# Design review: a minibinder against an ImmA/IrrE family metallo-endopeptidase

The surface under review lay toward the N-terminus of an ImmA/IrrE family metallo-endopeptidase from the Patescibacteria group. It took in the first helix, the strand that follows and parts of nearby helices and loops. Every structure and binding outcome here was a prediction drawn from a model, not a measurement.

Target sequence: MPQLALREIEKIEFVAERLQGIGGGGKLGDTSWEPETGRAIVRTYLHISELNEKEHETIVHEVGHEIFLKLLTSEEKSAWGELYKESGDWFVSGRAIRSSEEDFCECFRIFFTSRVRIFAKRGSQKYNFMKNVVKRLEKMS

Starting binder, 81 residues: MSRRESPRLALAAVDYLARYGFVPEIDPRTGRVRGVRRLSGDPRREYRRARRLARRLSPSALRRLVYLARIVDFLHRMAQR

Each round applied two mutations to the running best, initially the starting binder, which had no reliable modelled position on the target. Residues belong to the binder unless marked as the target's.

## Round 1: R63L and L68A

The binder carrying R63L and L68A was predicted to bind about as before. These mutations removed a charge and shortened a hydrophobic side chain in helix 3. The model still could not place the binder reliably, and neither was kept.

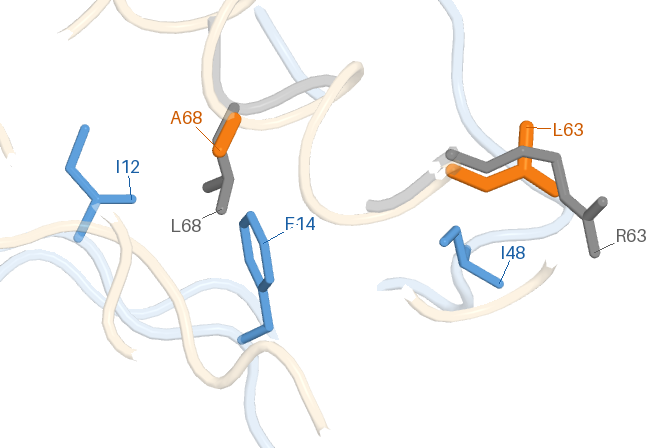
Binder mutations L68A and R63L with target I12, F14 and I48, showing old side chains in gray, new ones in orange and target residues in blue. The close-ups each come from a single predicted structure, whose polar contacts are dashed; only those that persist from model to model count as bonds in the text.

## Round 2: F74L and M78I

The F74L and M78I variant showed essentially unchanged predicted binding. Both exchanged one hydrophobic side chain for another in helix 3. No dependable interface emerged, so the starting design remained the running best.

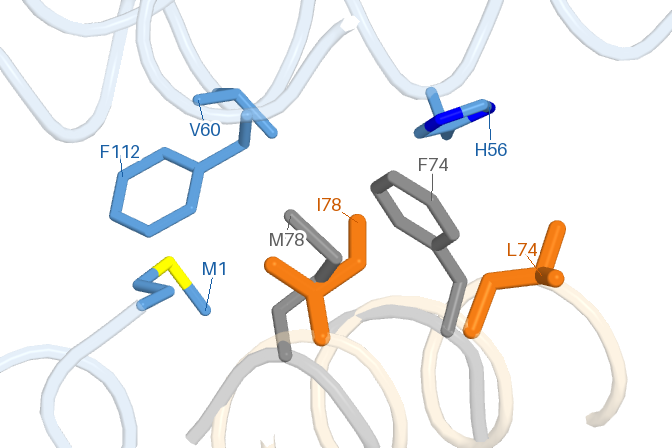
Binder mutations M78I and F74L with target M1, H56, V60 and F112.

## Round 3: R34K and Y67F

Here R34K and Y67F were examined, and computed binding was largely unaffected. Lysine preserved the positive charge on strand 2, while phenylalanine removed a hydroxyl from helix 3. Placement stayed uncertain, and both were dropped.

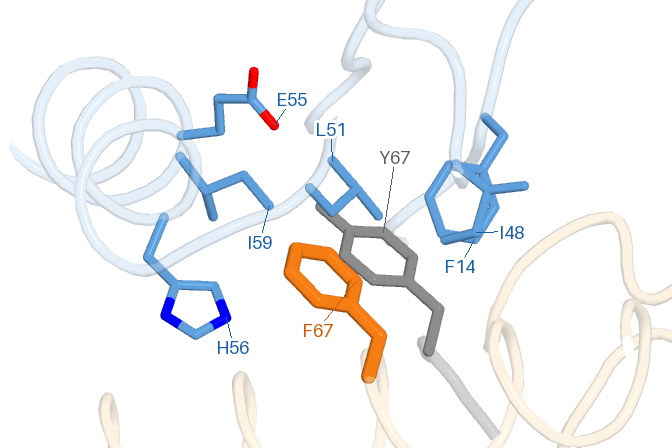
Binder mutation Y67F with target F14, I48, L51, E55, H56 and I59.

## Round 4: R37Y and R81Q

With R37Y and R81Q, predicted binding held roughly steady. Removing positive charges from strand 2 and the C-terminus produced no trustworthy contacts to interpret. The starting design was retained.

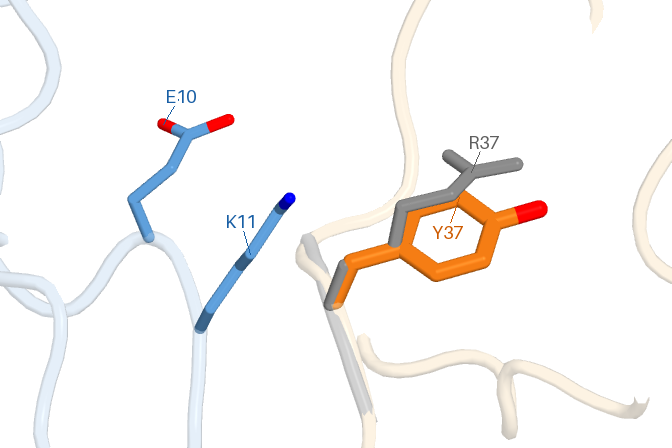
Binder mutation R37Y with target E10 and K11.

## Round 5: L68I and H76Y

With L68I and H76Y in place, the binder far outperformed the running best in predicted binding. It now adopted a well-defined position, with I68 resting against target F14 and Y76 against target L6.

Helix 3 thus touched both the target's strand and its first helix. Isoleucine branches closer to the backbone than leucine, and tyrosine offers a larger ring than histidine, so either may have improved the hydrophobic fit. Their contributions could not be separated, and both were carried forward.

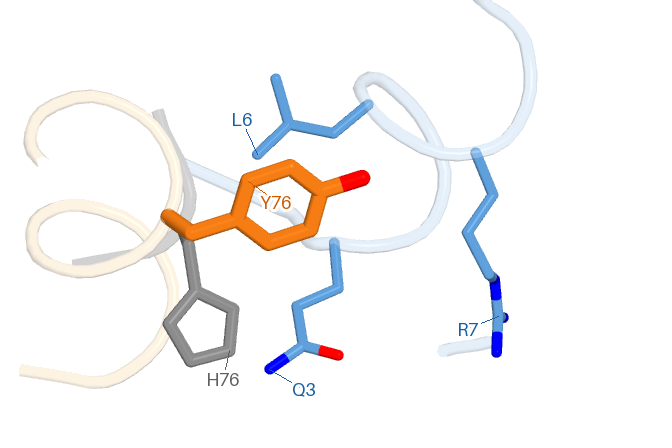
Binder mutation H76Y with target Q3, L6 and R7.

## Round 6: F22H and F74S

The binder carrying F22H and F74S was predicted to bind more readily. On strand 1, F22 had leaned on target I9, whereas H22 only grazed target L6. In helix 3, S74 replaced the phenylalanine's packing against target H56 with a hydrogen bond.

Y76 also gained contact with target Q3. Meanwhile E25 lost its salt bridge to target K11, and R38 lost its hydrogen bond to the target L6 backbone and its packing against target R7. A small polar partner may have suited the target histidine enough to offset these losses, although neither mutation was tested alone. Both entered the running best.

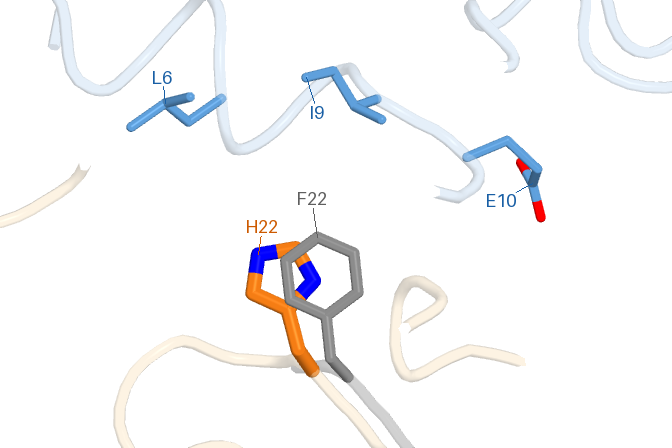
Binder mutation F22H with target L6, I9 and E10.

## Round 7: E25R and R64Y

The E25R and R64Y variant showed much poorer predicted binding. On strand 1, E25 had sat near the like charge of target E13. R25 formed a salt bridge with that glutamate and lay against both it and target K11, bringing two positive charges together.

In helix 3, Y64 kept contact with target I48 and added target F14 and L51, but lost the arginine's hydrogen bond to the target F14 backbone. Y67 shifted from target I48 to target L51 and N52. The lost bond or the new repulsion may have outweighed the added packing. Neither mutation was kept.

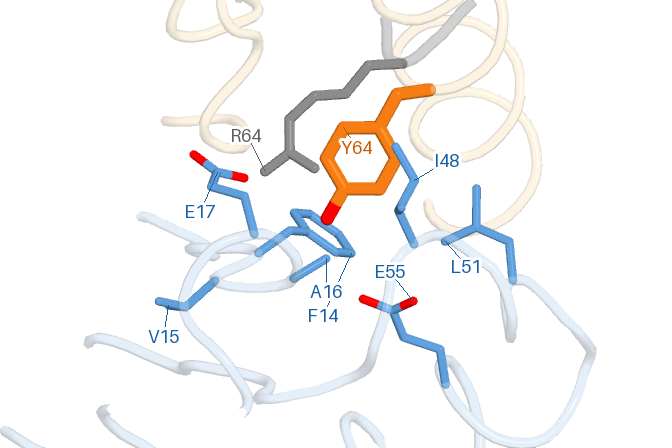
Binder mutation R64Y with target residues including F14, I48 and L51.

## Round 8: G35Q and R38Y

Here G35Q and R38Y were examined, and computed binding was greatly diminished. The binder could no longer be placed reliably. On strand 2, G35 had skimmed target I12, E13 and F14, while R38 had hydrogen-bonded to the backbone of target R7 and E10. A side chain at position 35 may have crowded the paired strands, or tyrosine may have been a poor substitute for arginine's flexible reach. Both were discarded.

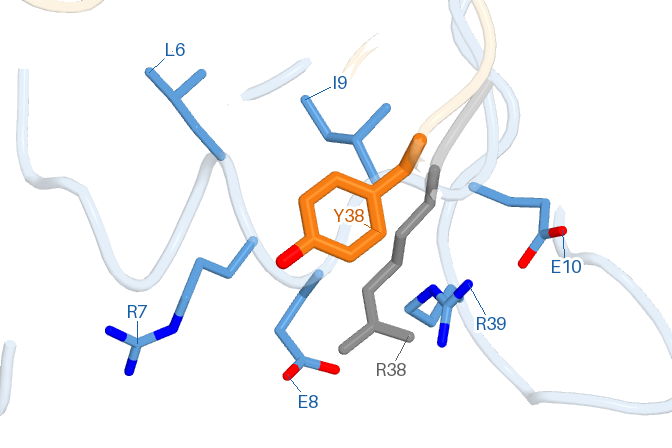
Binder mutation R38Y with target L6 through E10 and R39.

## Round 9: R64A and M78E

With R64A and M78E, predicted binding weakened sharply. A64 had no lasting contact, giving up the bond to target F14 and the packing against target I48. E78 retained a backbone hydrogen bond to target M1, and A79 gained one, but the methionine's packing against target M1, H56, V60 and F112 vanished. Losing R64 or placing a carboxylate by this largely hydrophobic patch could explain the decline. The running best stood.

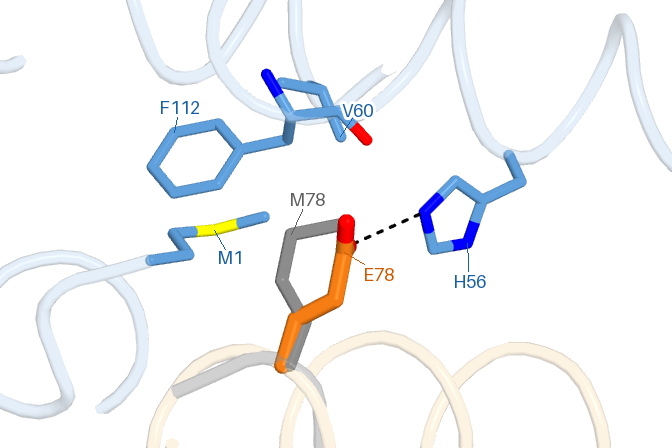
Binder mutation M78E with target M1, H56, V60 and F112.

## Round 10: R34N and I68V

With R34N and I68V in place, the binder fell far below the running best in predicted binding, and its position became uncertain. Both original residues had engaged target F14, R34 through backbone pairing and I68 through its side chain. Asparagine is generally less suited to strands, and valine is a carbon smaller than isoleucine, so either could have loosened this region. Neither was retained.

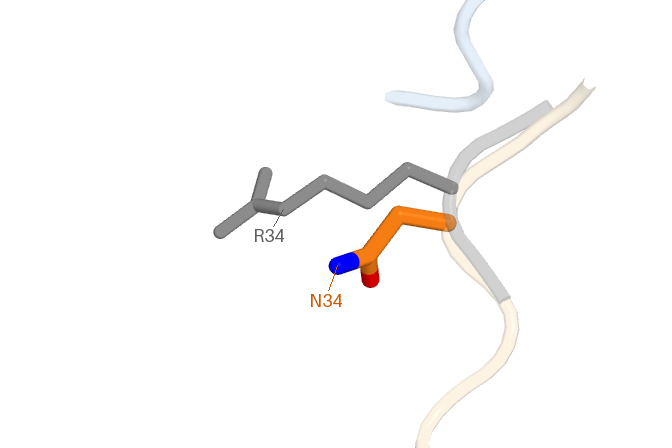
Binder mutation R34N, with no target residue near enough to be drawn.

## Round 11: R64A and Y76F

The binder carrying R64A and Y76F was predicted to bind far less readily. A64 touched target I48 this time, but again lacked the hydrogen bond to target F14. F76 kept target L6 and lost target Q3, while Y67 traded target I48 for L51 and lost its hydrogen bond to target E55. The remaining hydrophobic contacts apparently could not compensate for the missing polar groups. Both mutations were dropped.

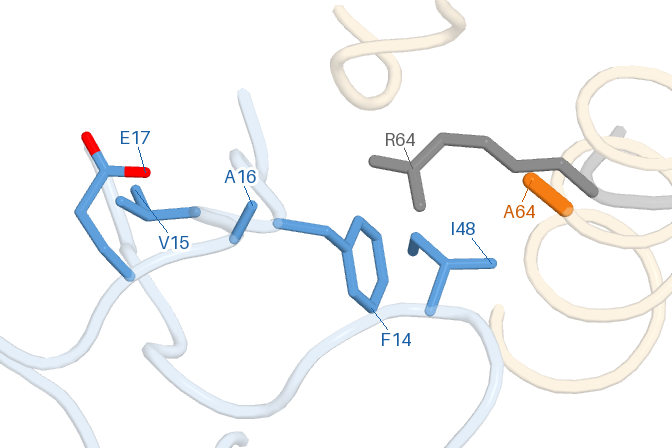
Binder mutation R64A with target F14 through E17 and I48.

## Round 12: L75F and Q80N

The L75F and Q80N variant showed much poorer computed binding and had no dependable placement. In helix 3, L75 had nestled among target L6, H56 and I59, whereas Q80 had only brushed target Q3. Crowding by the rigid phenylalanine ring seemed the likelier cause, though this was not isolated. The pair was set aside.

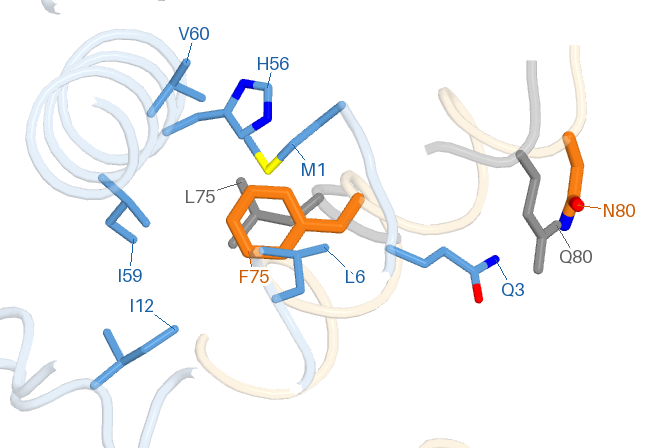
Binder mutations L75F and Q80N, overlaid on the earlier design's position, with target residues including Q3, L6, H56 and I59.

## Round 13: V36E and R64W

Here V36E and R64W were examined, and predicted binding was severely diminished. No well-defined complex remained. V36 on strand 2 had both paired with the backbone of target I12 and packed against it, a setting probably ill suited to glutamate. Tryptophan also replaced the hydrogen-bonding R64 with a bulky ring. Neither mutation went forward.

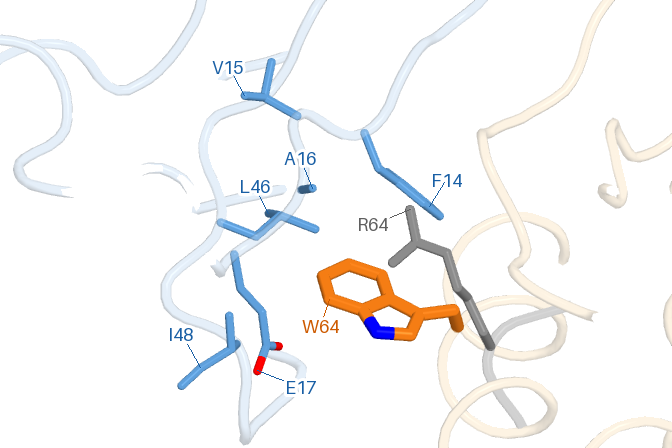
Binder mutation R64W with target F14 through E17, L46 and I48.

## Round 14: E25Q and R38Y

With E25Q and R38Y, modelled binding weakened greatly. Q25 removed the like-charge pairing with target E13 but made only glancing contacts. Y38 preserved backbone pairing with target E10 and packing against target E10 and R39, yet lost the hydrogen bond to the target R7 backbone. Y67 gained contact with target L51. Losing arginine's donor groups may have cost more than relieving repulsion gained, and the running best was unchanged.

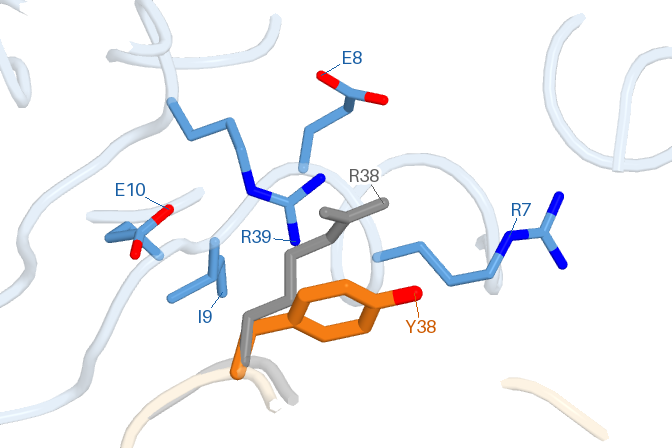
Binder mutation R38Y with target R7 through E10 and R39.

## Round 15: H22Y and R37F

With H22Y and R37F in place, the binder was predicted to underperform the running best by a wide margin. Where H22 had scarcely reached target L6, Y22 hydrogen-bonded to the backbone of target L6 and I9. F37 lay against target K11 as the arginine had, and R38 gained packing with target R7. These contacts did not explain the decline. Neither mutation was kept.

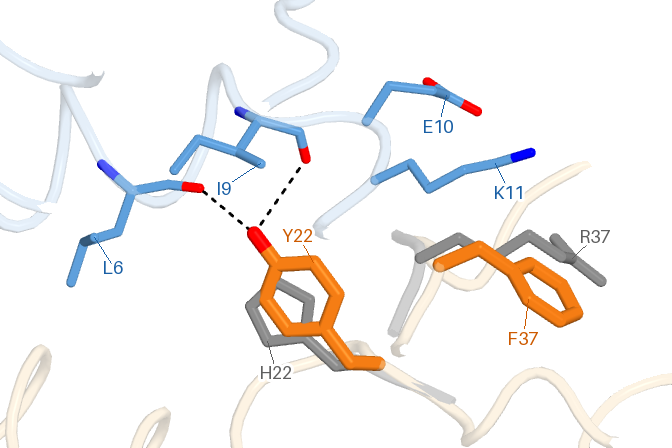
Binder mutations R37F and H22Y with target L6, I9, E10 and K11.

## Round 16: S40D and M78S

The binder carrying S40D and M78S was predicted to bind more readily. Loop residue S40 had made no persistent contact, whereas D40 formed a salt bridge with target R39, despite lying near the like charge of target E10. S78 gave up the methionine's packing but kept the backbone bond to target M1 and added a hydrogen bond to target H56.

R38 also gained a salt bridge with target E8, while R64 and Y67 lost their packing against target I48. The new polar contacts plausibly outweighed the lost hydrophobic ones, which suggested that losing methionine's packing was not enough to explain round 9. Both mutations were carried forward.

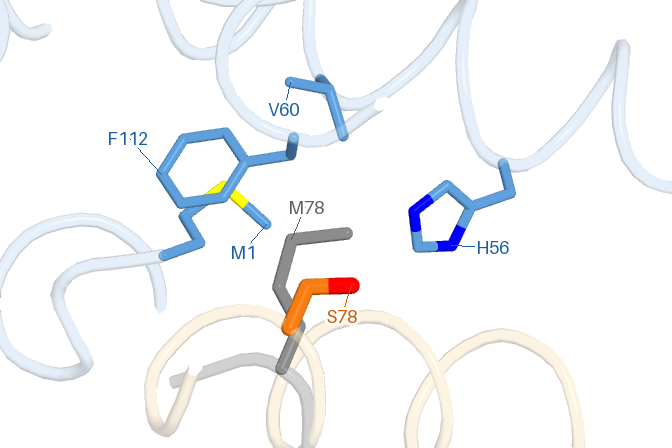
Binder mutation M78S with target M1, H56, V60 and F112.

## Round 17: R38Q and A79L

The R38Q and A79L variant showed much poorer predicted binding. Q38 hydrogen-bonded to the backbone of target L6, R7, I9 and E10, but lacked the salt bridge to target E8. In helix 3, L79 packed against target M1 and F112, where alanine had only grazed the former.

Elsewhere, D40 lost its salt bridge to target R39, and S78 lost its backbone bond to target M1. The added contacts apparently did not repay these losses, and both mutations were dropped.

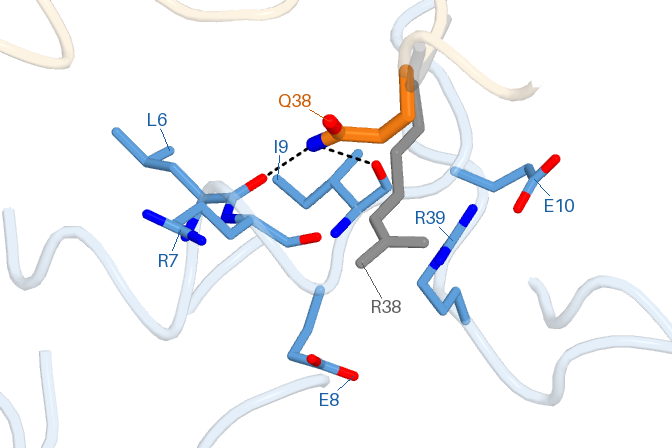
Binder mutation R38Q with target L6 through E10 and R39.

## The overall best design

The round 16 design was the overall best, with far better predicted binding than the start and a confidently modelled interface. It carried F22H, S40D, L68I, F74S, H76Y and M78S.

Final sequence: MSRRESPRLALAAVDYLARYGHVPEIDPRTGRVRGVRRLDGDPRREYRRARRLARRLSPSALRRLVYIARIVDSLYRSAQR

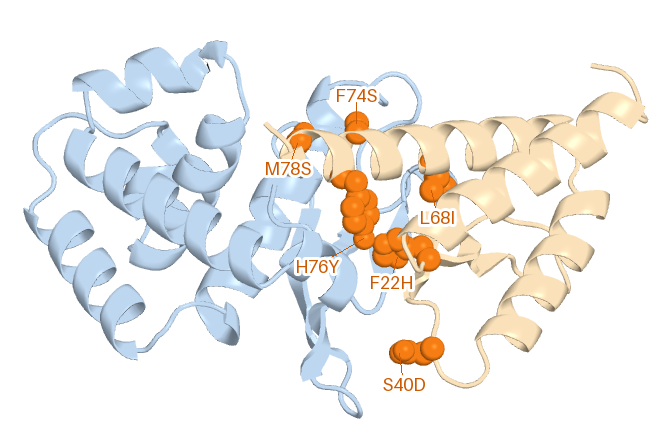
The whole final complex, with the target in pale blue, the binder in pale orange and side chains that differ from the start as orange spheres.

## What this target wants from a binder

The predictions favored a paired strand beside a packed helix, although mutations always came in twos, so individual preferences remained inferences. Binder R34, V36 and R38 paired with the backbone of target F14, I12 and E10. The favored side chains were a compact hydrophobic one at 36, next to glycine at 35, with arginine at 38 for target E8 and aspartate at 40 for target R39.

On helix 3, the models favored arginine at 64 to reach the target F14 backbone, with Y67, I68 and I71 packed around that residue and Y67 hydrogen-bonded to target E55. Leucine suited position 75 among target L6, H56 and I59, and tyrosine suited 76 against target Q3 and L6. Small hydroxyl side chains at 74 and 78 partnered target H56.

The predictions argued most consistently against replacing R38 or R64, since every variant that did so fared far worse. More tentatively, they disfavored glutamate at 36 or 78, extra bulk at 35 or 75, and a smaller side chain at 68. Added contacts alone were a poor guide to better predicted binding.